Interviewer: The target is autophagy-related protein 8A: MARTSFKLEHPLERRQAESARIREKYSDRIPVIVEKADKTDVPEIDKKKYLVPADLTVGQFVYVVRKRIKLSPEKAIFVFVKNTLPPTASLMSAIYEENKDEDGFLYMTYSGENTFGSA

The starting binder is a nanobody: EVQLLESGGGEVQPGGSLRLSCAASGSGFSSAVMSWYRQAPGKQREWVSTITSSGSTYYAESVKGRFTISRDNAKNTLYLQMSSLRAEDTAVYYCARLSVGSDDWPLLRFYWGQGTLVTVKP

The two are predicted to dock like this:
Amino acid sequence: MARTSFKLEHPLERRQAESARIREKYSDRIPVIVEKADKTDVPEIDKKKYLVPADLTVGQFVYVVRKRIKLSPEKAIFVFVKNTLPPTASLMSAIYEENKDEDGFLYMTYSGENTFGSA
Amino acid sequence: EVQLLESGGGEVQPGGSLRLSCAASGSGFSSAVMSWYRQAPGKQREWVSTITSSGSTYYAESVKGRFTISRDNAKNTLYLQMSSLRAEDTAVYYCARLSVGSDDWPLLRFYWGQGTLVTVKP
């Protein structure tokens, strides 16, 4: 099954324009794109795009992702930024400033495995 | 029209205990992610603790082992039991409810209470 990534569907100039528009309208929010990692059996997320407040912790956001994919309570989910697991107590604002893409979005990838890119 | 009302703040000696309450109005409390934040004078608001709708709890390192978050879904009430209080715990404590919008860009928003002051006297 082919996975469609936000970057493949939208050219850079459009992505930059969209993030700038969102930041202008919601200046106190962080624009986040959440996508499923390749080769994992966890469900696809139904909404990839999120606007999060600066004070939200990574752990709170992981819970939101977990609920959106309707994951069974006994199954683990791991959410990565640039192939690294961010600390759950970190603020999303801190993660954004260190890791934002050139297009202005923060990209996060979720997997059922704690090792990104593992076979 | 979510409304959150904190209570239970006051003055306490170092090492003392307080229990904060947050009464929530409206429906959906049992499915909400609830948190406590605090703000000391002249400082940025900081995260203290979170309890999920399933009852999982998380704490900032500075309060771990001293504070306990809990909820009573039948009473629509969030609690923070604070013990071994220190001068650096002096702050206005805020109840926060996280909501997720249904827009094309789901907007995550905190609804905040008005705060309750905790003063730990030296």

Where do they meet?

Designer: The binder's CDR3 loop runs along the target strand from K49 to V52, making backbone hydrogen bonds with L51 and reaching the neighbouring helices with its side chains. CDR1 and CDR2 face the target helix carrying Q60 and Y63, while the framework meets target loop residues D55, T57 and A89. Numbering is sequential along each chain, without an antibody scheme. All structures and binding effects here are computed predictions, with no experimental measurement behind them.

Interviewer: What does T50S do in the binder's CDR2?

Designer: Computed binding goes down. T50 hydrogen bonds to the target's Q60, but the serine variant has no reliably predicted complex. Serine keeps the hydroxyl, so threonine's methyl group may help orient it. T50 stays.

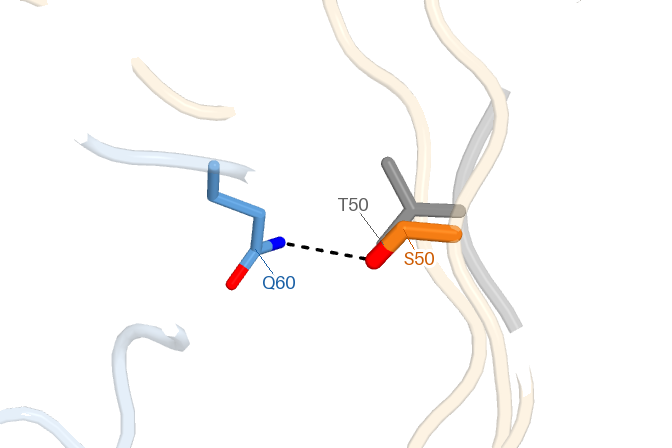
T50S beside target Q60, with the old side chain in gray, the new one in orange and the target in blue. Dashes in these pictures mark polar contacts in a single prediction; the text goes by what most predictions agree on, which may be fewer bonds.

Interviewer: And F110Y, in CDR3?

Designer: It scores below the start. F110 rests against the target's P53, D55 and L56. Tyrosine adds a hydroxyl that may be hard to accommodate there, though this variant's placement is too uncertain to tell.

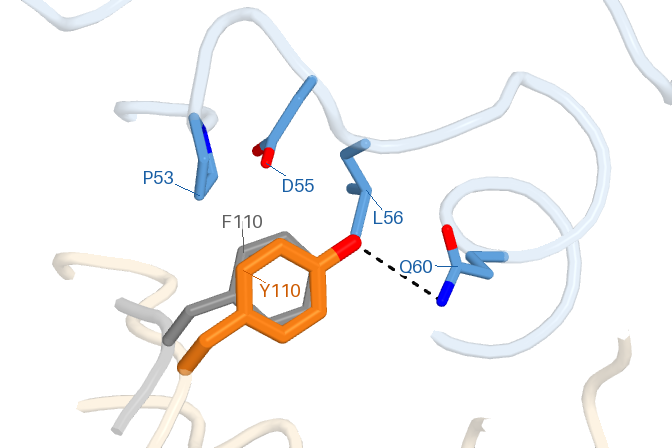
F110Y with target residues P53, D55, L56 and Q60.

Interviewer: How about L108I, in the same loop?

Designer: Computed binding drops. The backbone of L108 hydrogen bonds to target R29 and L51, and its side chain nestles against V52, F61 and V64. Isoleucine branches closer to the backbone and could disturb either role, but its contacts cannot be predicted with confidence.

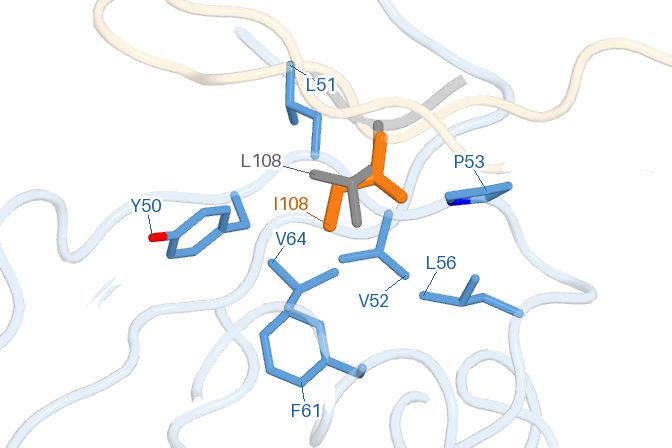
L108I among target residues including L51, V52, F61 and V64.

Interviewer: What happens with L98I, also in CDR3?

Designer: That variant scores below the start. L98 makes a hydrophobic contact with the target's L56. There is no dependable structure with isoleucine, but since size and hydrophobicity hardly change, shape is the likely issue.

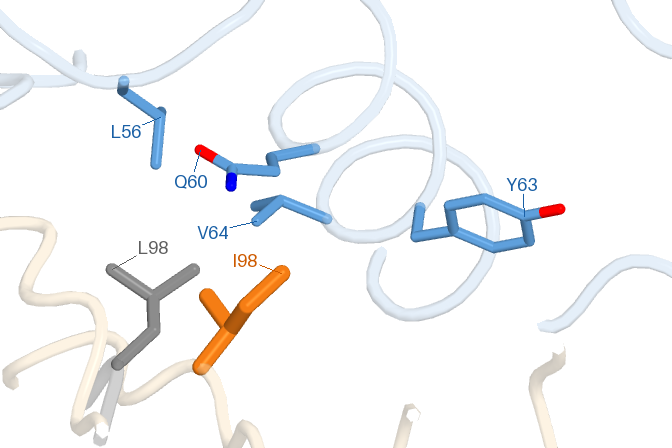
L98I near target L56, Q60, Y63 and V64.

Interviewer: What about a larger side chain at binder position 108, L108W?

Designer: Computed binding goes down. The indole may be too bulky for the space leucine fills beside target V52, F61 and V64, although where it would sit is unresolved.

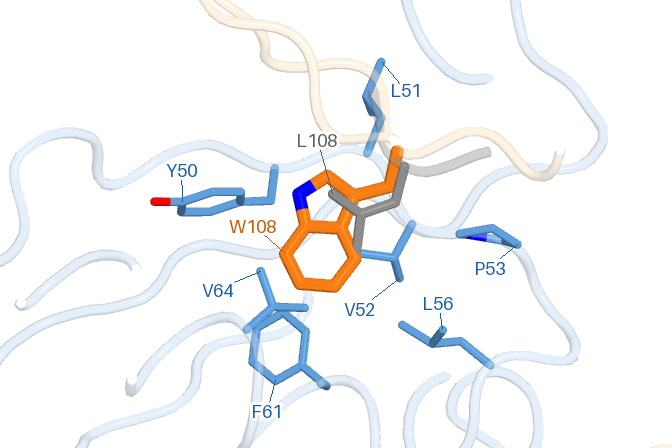
L108W with nearby target residues including V52, L56, F61 and V64.

Interviewer: And a smaller one, L108A?

Designer: It also scores below the start, and its binding geometry is uncertain. Alanine could in principle keep leucine's backbone hydrogen bonds, but would leave much of that hydrophobic space empty. Together, these edits suggest a need for both leucine's size and its shape.

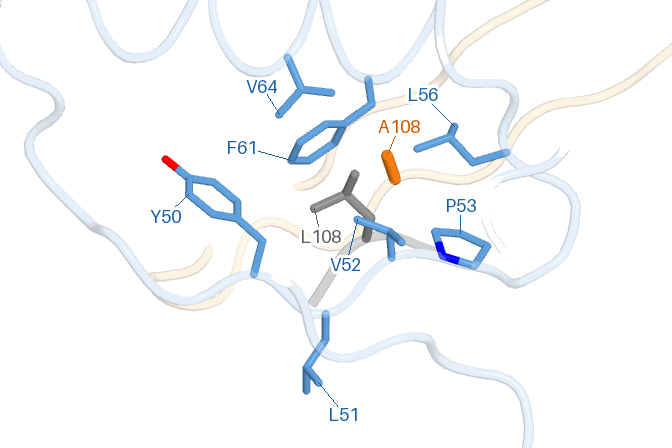
L108A shown with target L51, V52, F61, V64 and their neighbours.

Interviewer: How does L98F fare?

Designer: Computed binding falls. A rigid ring may fit less well than leucine against the target's L56, though no trustworthy arrangement emerges to confirm that. L98 stays.

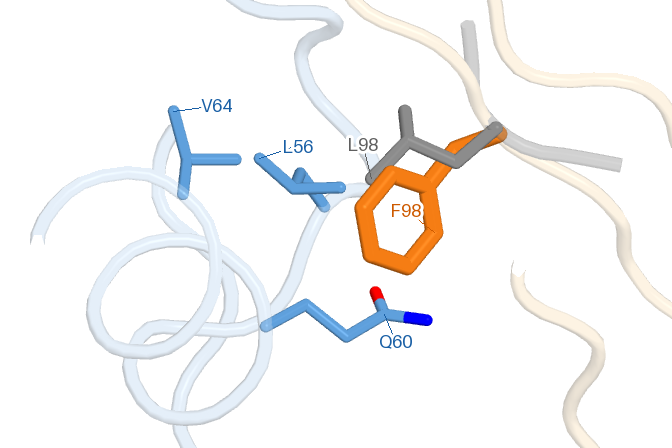
L98F alongside target L56, Q60 and V64.

Interviewer: What does S35T do in CDR1?

Designer: It scores below the start, which is still the best design so far. S35 hydrogen bonds to the target's Q60. Threonine retains a hydroxyl, but its added methyl might crowd the site; the modelled complex is too doubtful to say.

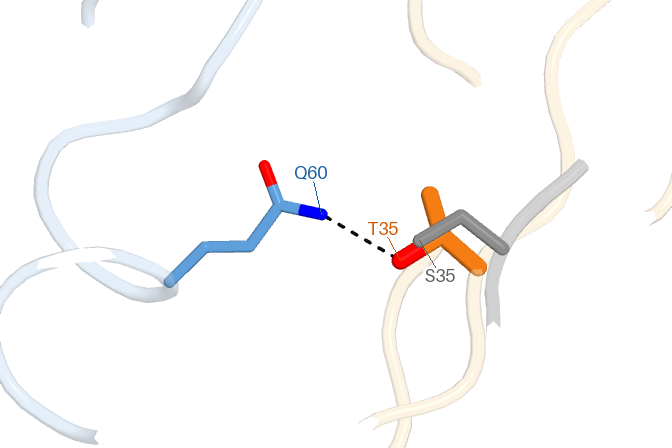
S35T next to target Q60.

Interviewer: And T52Y, in CDR2?

Designer: Computed binding goes up sharply. T52 simply leans on the target's Y63. Tyrosine lies against both Q60 and Y63 and hydrogen bonds to the backbone of G59 and Q60. The ring probably covers more of the helix while carrying a hydroxyl within reach of its backbone. Elsewhere, binder W105 loses its hydrogen bond to target E18, but the variant still becomes the best design so far, and Y52 is carried forward.

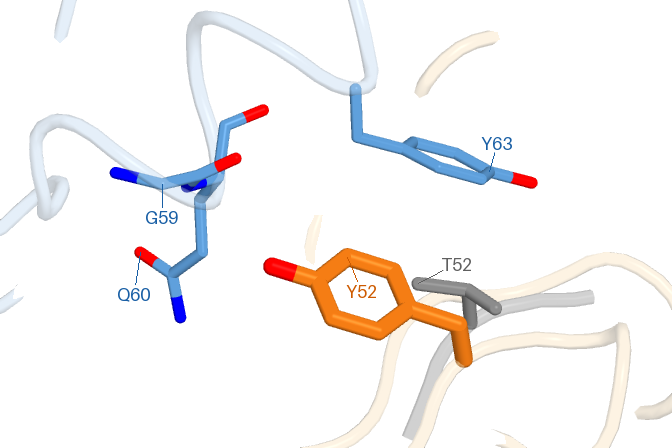
T52Y with target G59, Q60 and Y63.

Interviewer: With Y52 in the binder, what does L108I do?

Designer: It scores far below the best design so far. Leucine's fit against target V52, F61 and V64 gives way to an uncertain complex again. The gain in CDR2 apparently cannot make up for altered branching here.

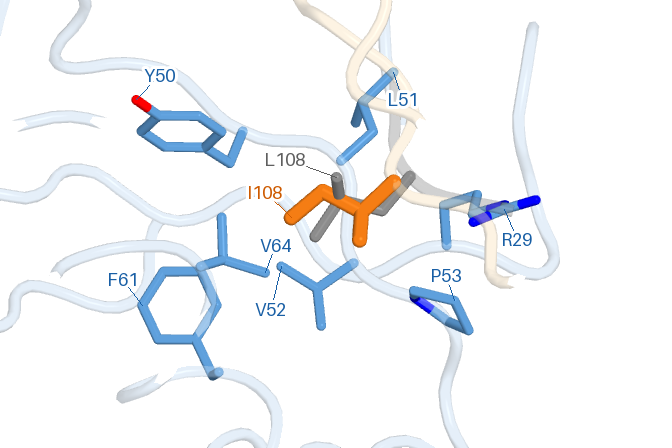
L108I amid target residues including R29, L51, V52, F61 and V64.

Interviewer: What about Y52Q?

Designer: Computed binding goes down steeply. Glutamine can form hydrogen bonds, but it has no ring to lay against target Q60 and Y63. Its own contacts are unclear, so I can only infer that polarity alone is insufficient.

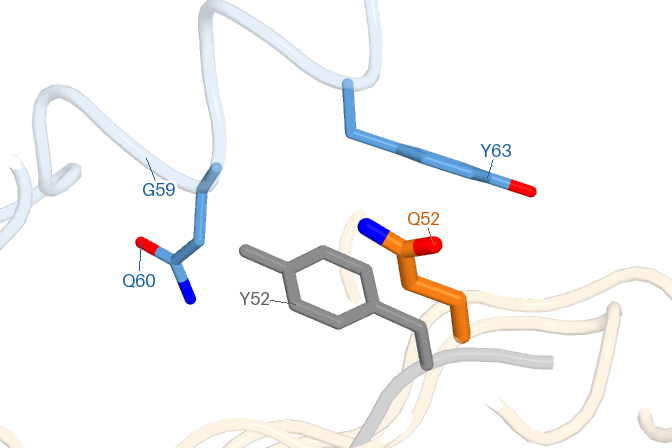
Y52Q beside target G59, Q60 and Y63.

Interviewer: How does L98M compare?

Designer: It scores far below the best design so far, and the binder cannot be placed reliably. Methionine is more flexible than the leucine touching target L56. With isoleucine and phenylalanine also disfavoured, this spot seems to select for leucine's particular shape.

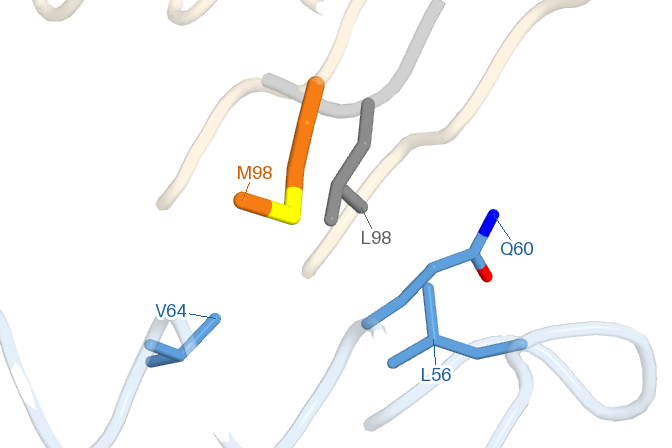
L98M near target L56, Q60 and V64.

Interviewer: And Y52W?

Designer: There is a large drop in computed binding. Tryptophan is aromatic, but it is bulkier and lacks tyrosine's hydroxyl, so it may be unable to reproduce the bonds to the target backbone at G59 and Q60. The prediction leaves its position unsettled.

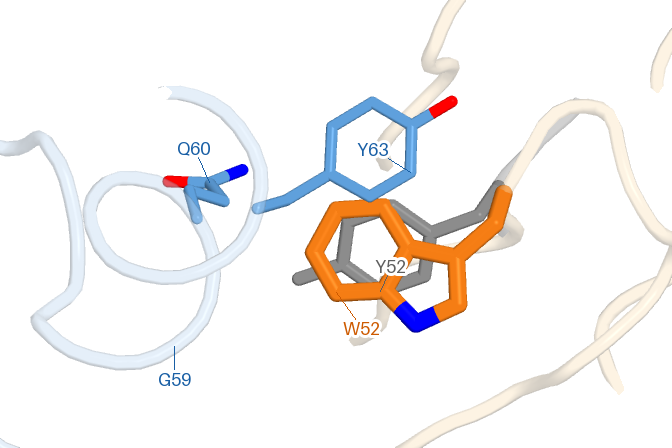
Y52W shown with target G59, Q60 and Y63.

Interviewer: What happens with Y52R?

Designer: This variant scores far below the tyrosine version, without a dependable structure. Arginine offers reach and hydrogen bond donors, but adds charge and flexibility. The target surface at G59, Q60 and Y63 appears to prefer a compact ring tipped with a hydroxyl, and binder Y52 stays.

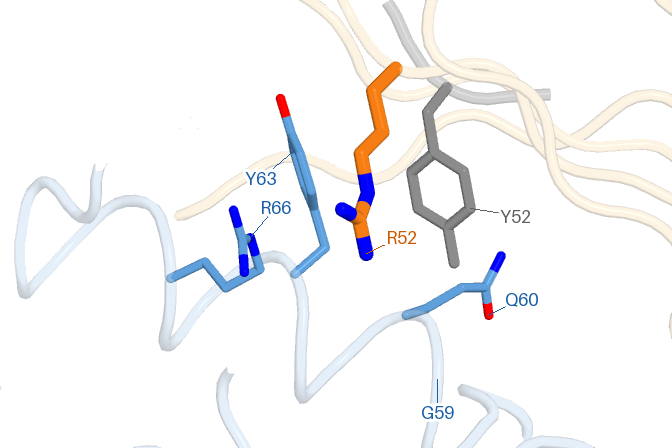
Y52R with target G59, Q60, Y63 and R66.

Interviewer: What does R109T do in CDR3?

Designer: Computed binding goes up. R109 sits close to the target's R29, putting positive charges together. Threonine is neutral and hydrogen bonds to R29 instead. Relief of repulsion and the new bond may both contribute, and this edit cannot separate them. T109 joins Y52 in the best design so far.

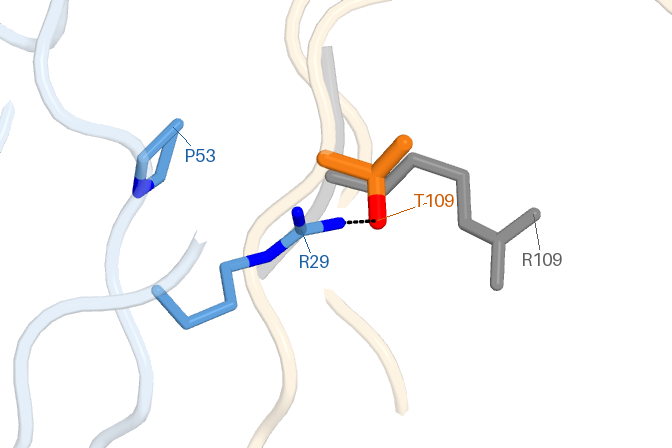
R109T beside target R29 and P53.

Interviewer: And P106I, in the same loop?

Designer: It scores above the best design so far and is kept. Like proline, isoleucine contacts target K47 and Y50 and pairs with the backbone of L51, but it adds a backbone hydrogen bond to K49. Proline has no amide hydrogen to donate, so the gain plausibly comes from fuller strand pairing and may not be specific to isoleucine.

Some contacts seen in the starting design also return: binder V100 touches target V64, binder D104 forms a salt bridge with target K49, and binder W105 hydrogen bonds to target E18.

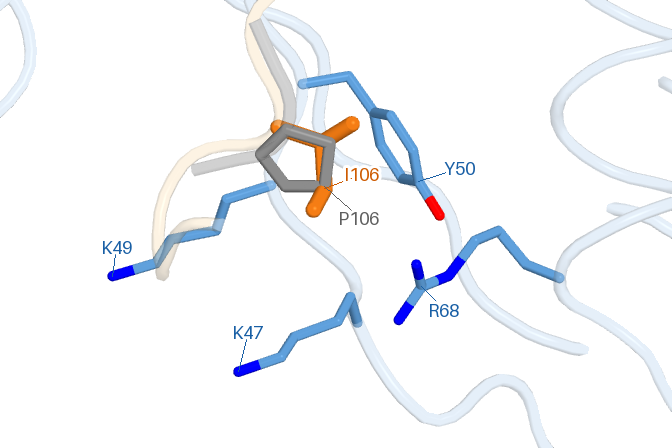
P106I with target K47, K49, Y50 and R68.

Interviewer: How about the neighbouring edit, W105Y?

Designer: Computed binding is about unchanged. Tryptophan hydrogen bonds to target E18 and sits among I22, P31, K49, Y50, L51 and the target's own F105. Tyrosine keeps that bond and most of the packing, giving up P31 and Y50 while pressing against E18. Either aromatic with a hydrogen bond donor seems to suit this pocket. With no clear gain, the binder keeps W105.

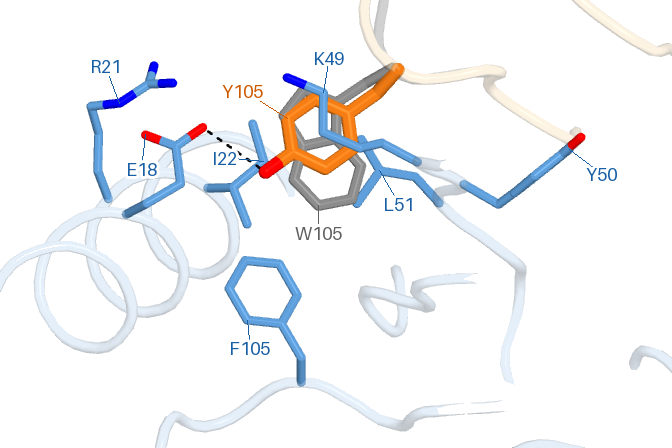
W105Y among target E18, R21, I22, K49, Y50, L51 and F105.

Interviewer: What does S53Y do in CDR2?

Designer: It scores below the best design so far. Serine hydrogen bonds to the target's Y63, whereas tyrosine only grazes it. The longer side chain probably carries its hydroxyl past that partner and gains little packing in return, so S53 stays.

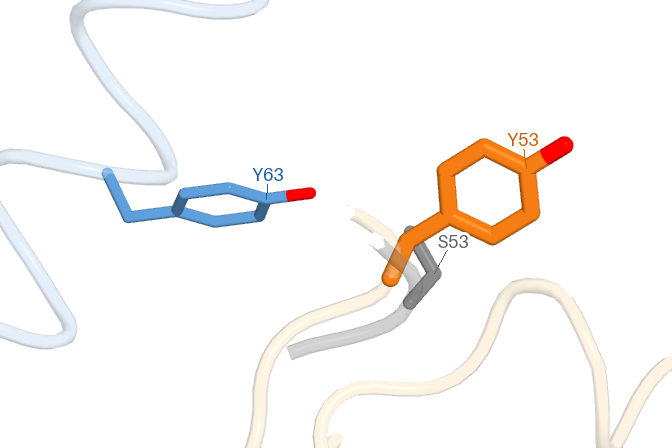
S53Y next to target Y63.

Interviewer: Which design is best overall?

Designer: The one combining T52Y, P106I and R109T, which scores far above the start and has a confidently predicted interface. Its sequence is: EVQLLESGGGEVQPGGSLRLSCAASGSGFSSAVMSWYRQAPGKQREWVSTIYSSGSTYYAESVKGRFTISRDNAKNTLYLQMSSLRAEDTAVYYCARLSVGSDDWILLTFYWGQGTLVTVKP

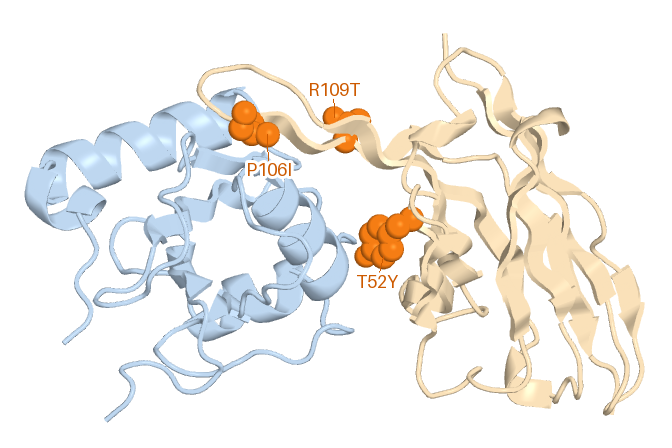
The whole final complex, with the target in pale blue, the binder in pale orange and the side chains from T52Y, P106I and R109T as orange spheres.

Interviewer: What does this target want from a binder?

Designer: The predictions favor a CDR3 that pairs its backbone with target K49 and L51, helped by a residue that can donate a backbone hydrogen bond at binder position 106, here isoleucine. Around that pairing, they favor tryptophan or tyrosine at 105 for the pocket by target I22, leucine at 108 against target V52 and V64, and a neutral hydrogen bonding residue such as threonine at 109 beside target R29. Binder L98 and F110 cover target L56.

Along the target's Q60 and Y63, they favor small hydroxyl residues, binder S35, T50 and S53, together with tyrosine at 52. In the final model that tyrosine keeps only its packing on target Y63, so its earlier hydrogen bonds are a less certain explanation of its benefit. Binder L107 and framework residues Y37, R45, W47 and W112 also meet the target, though no variant tests them.

The predictions argue against arginine at binder position 109, proline at 106, a bulky ring at 53, and the tested replacements for Y52, L98 and L108. Even adding or removing a methyl or hydroxyl, as in S35T, T50S and F110Y, lowers computed binding, so chemical similarity alone is a poor guide on this surface.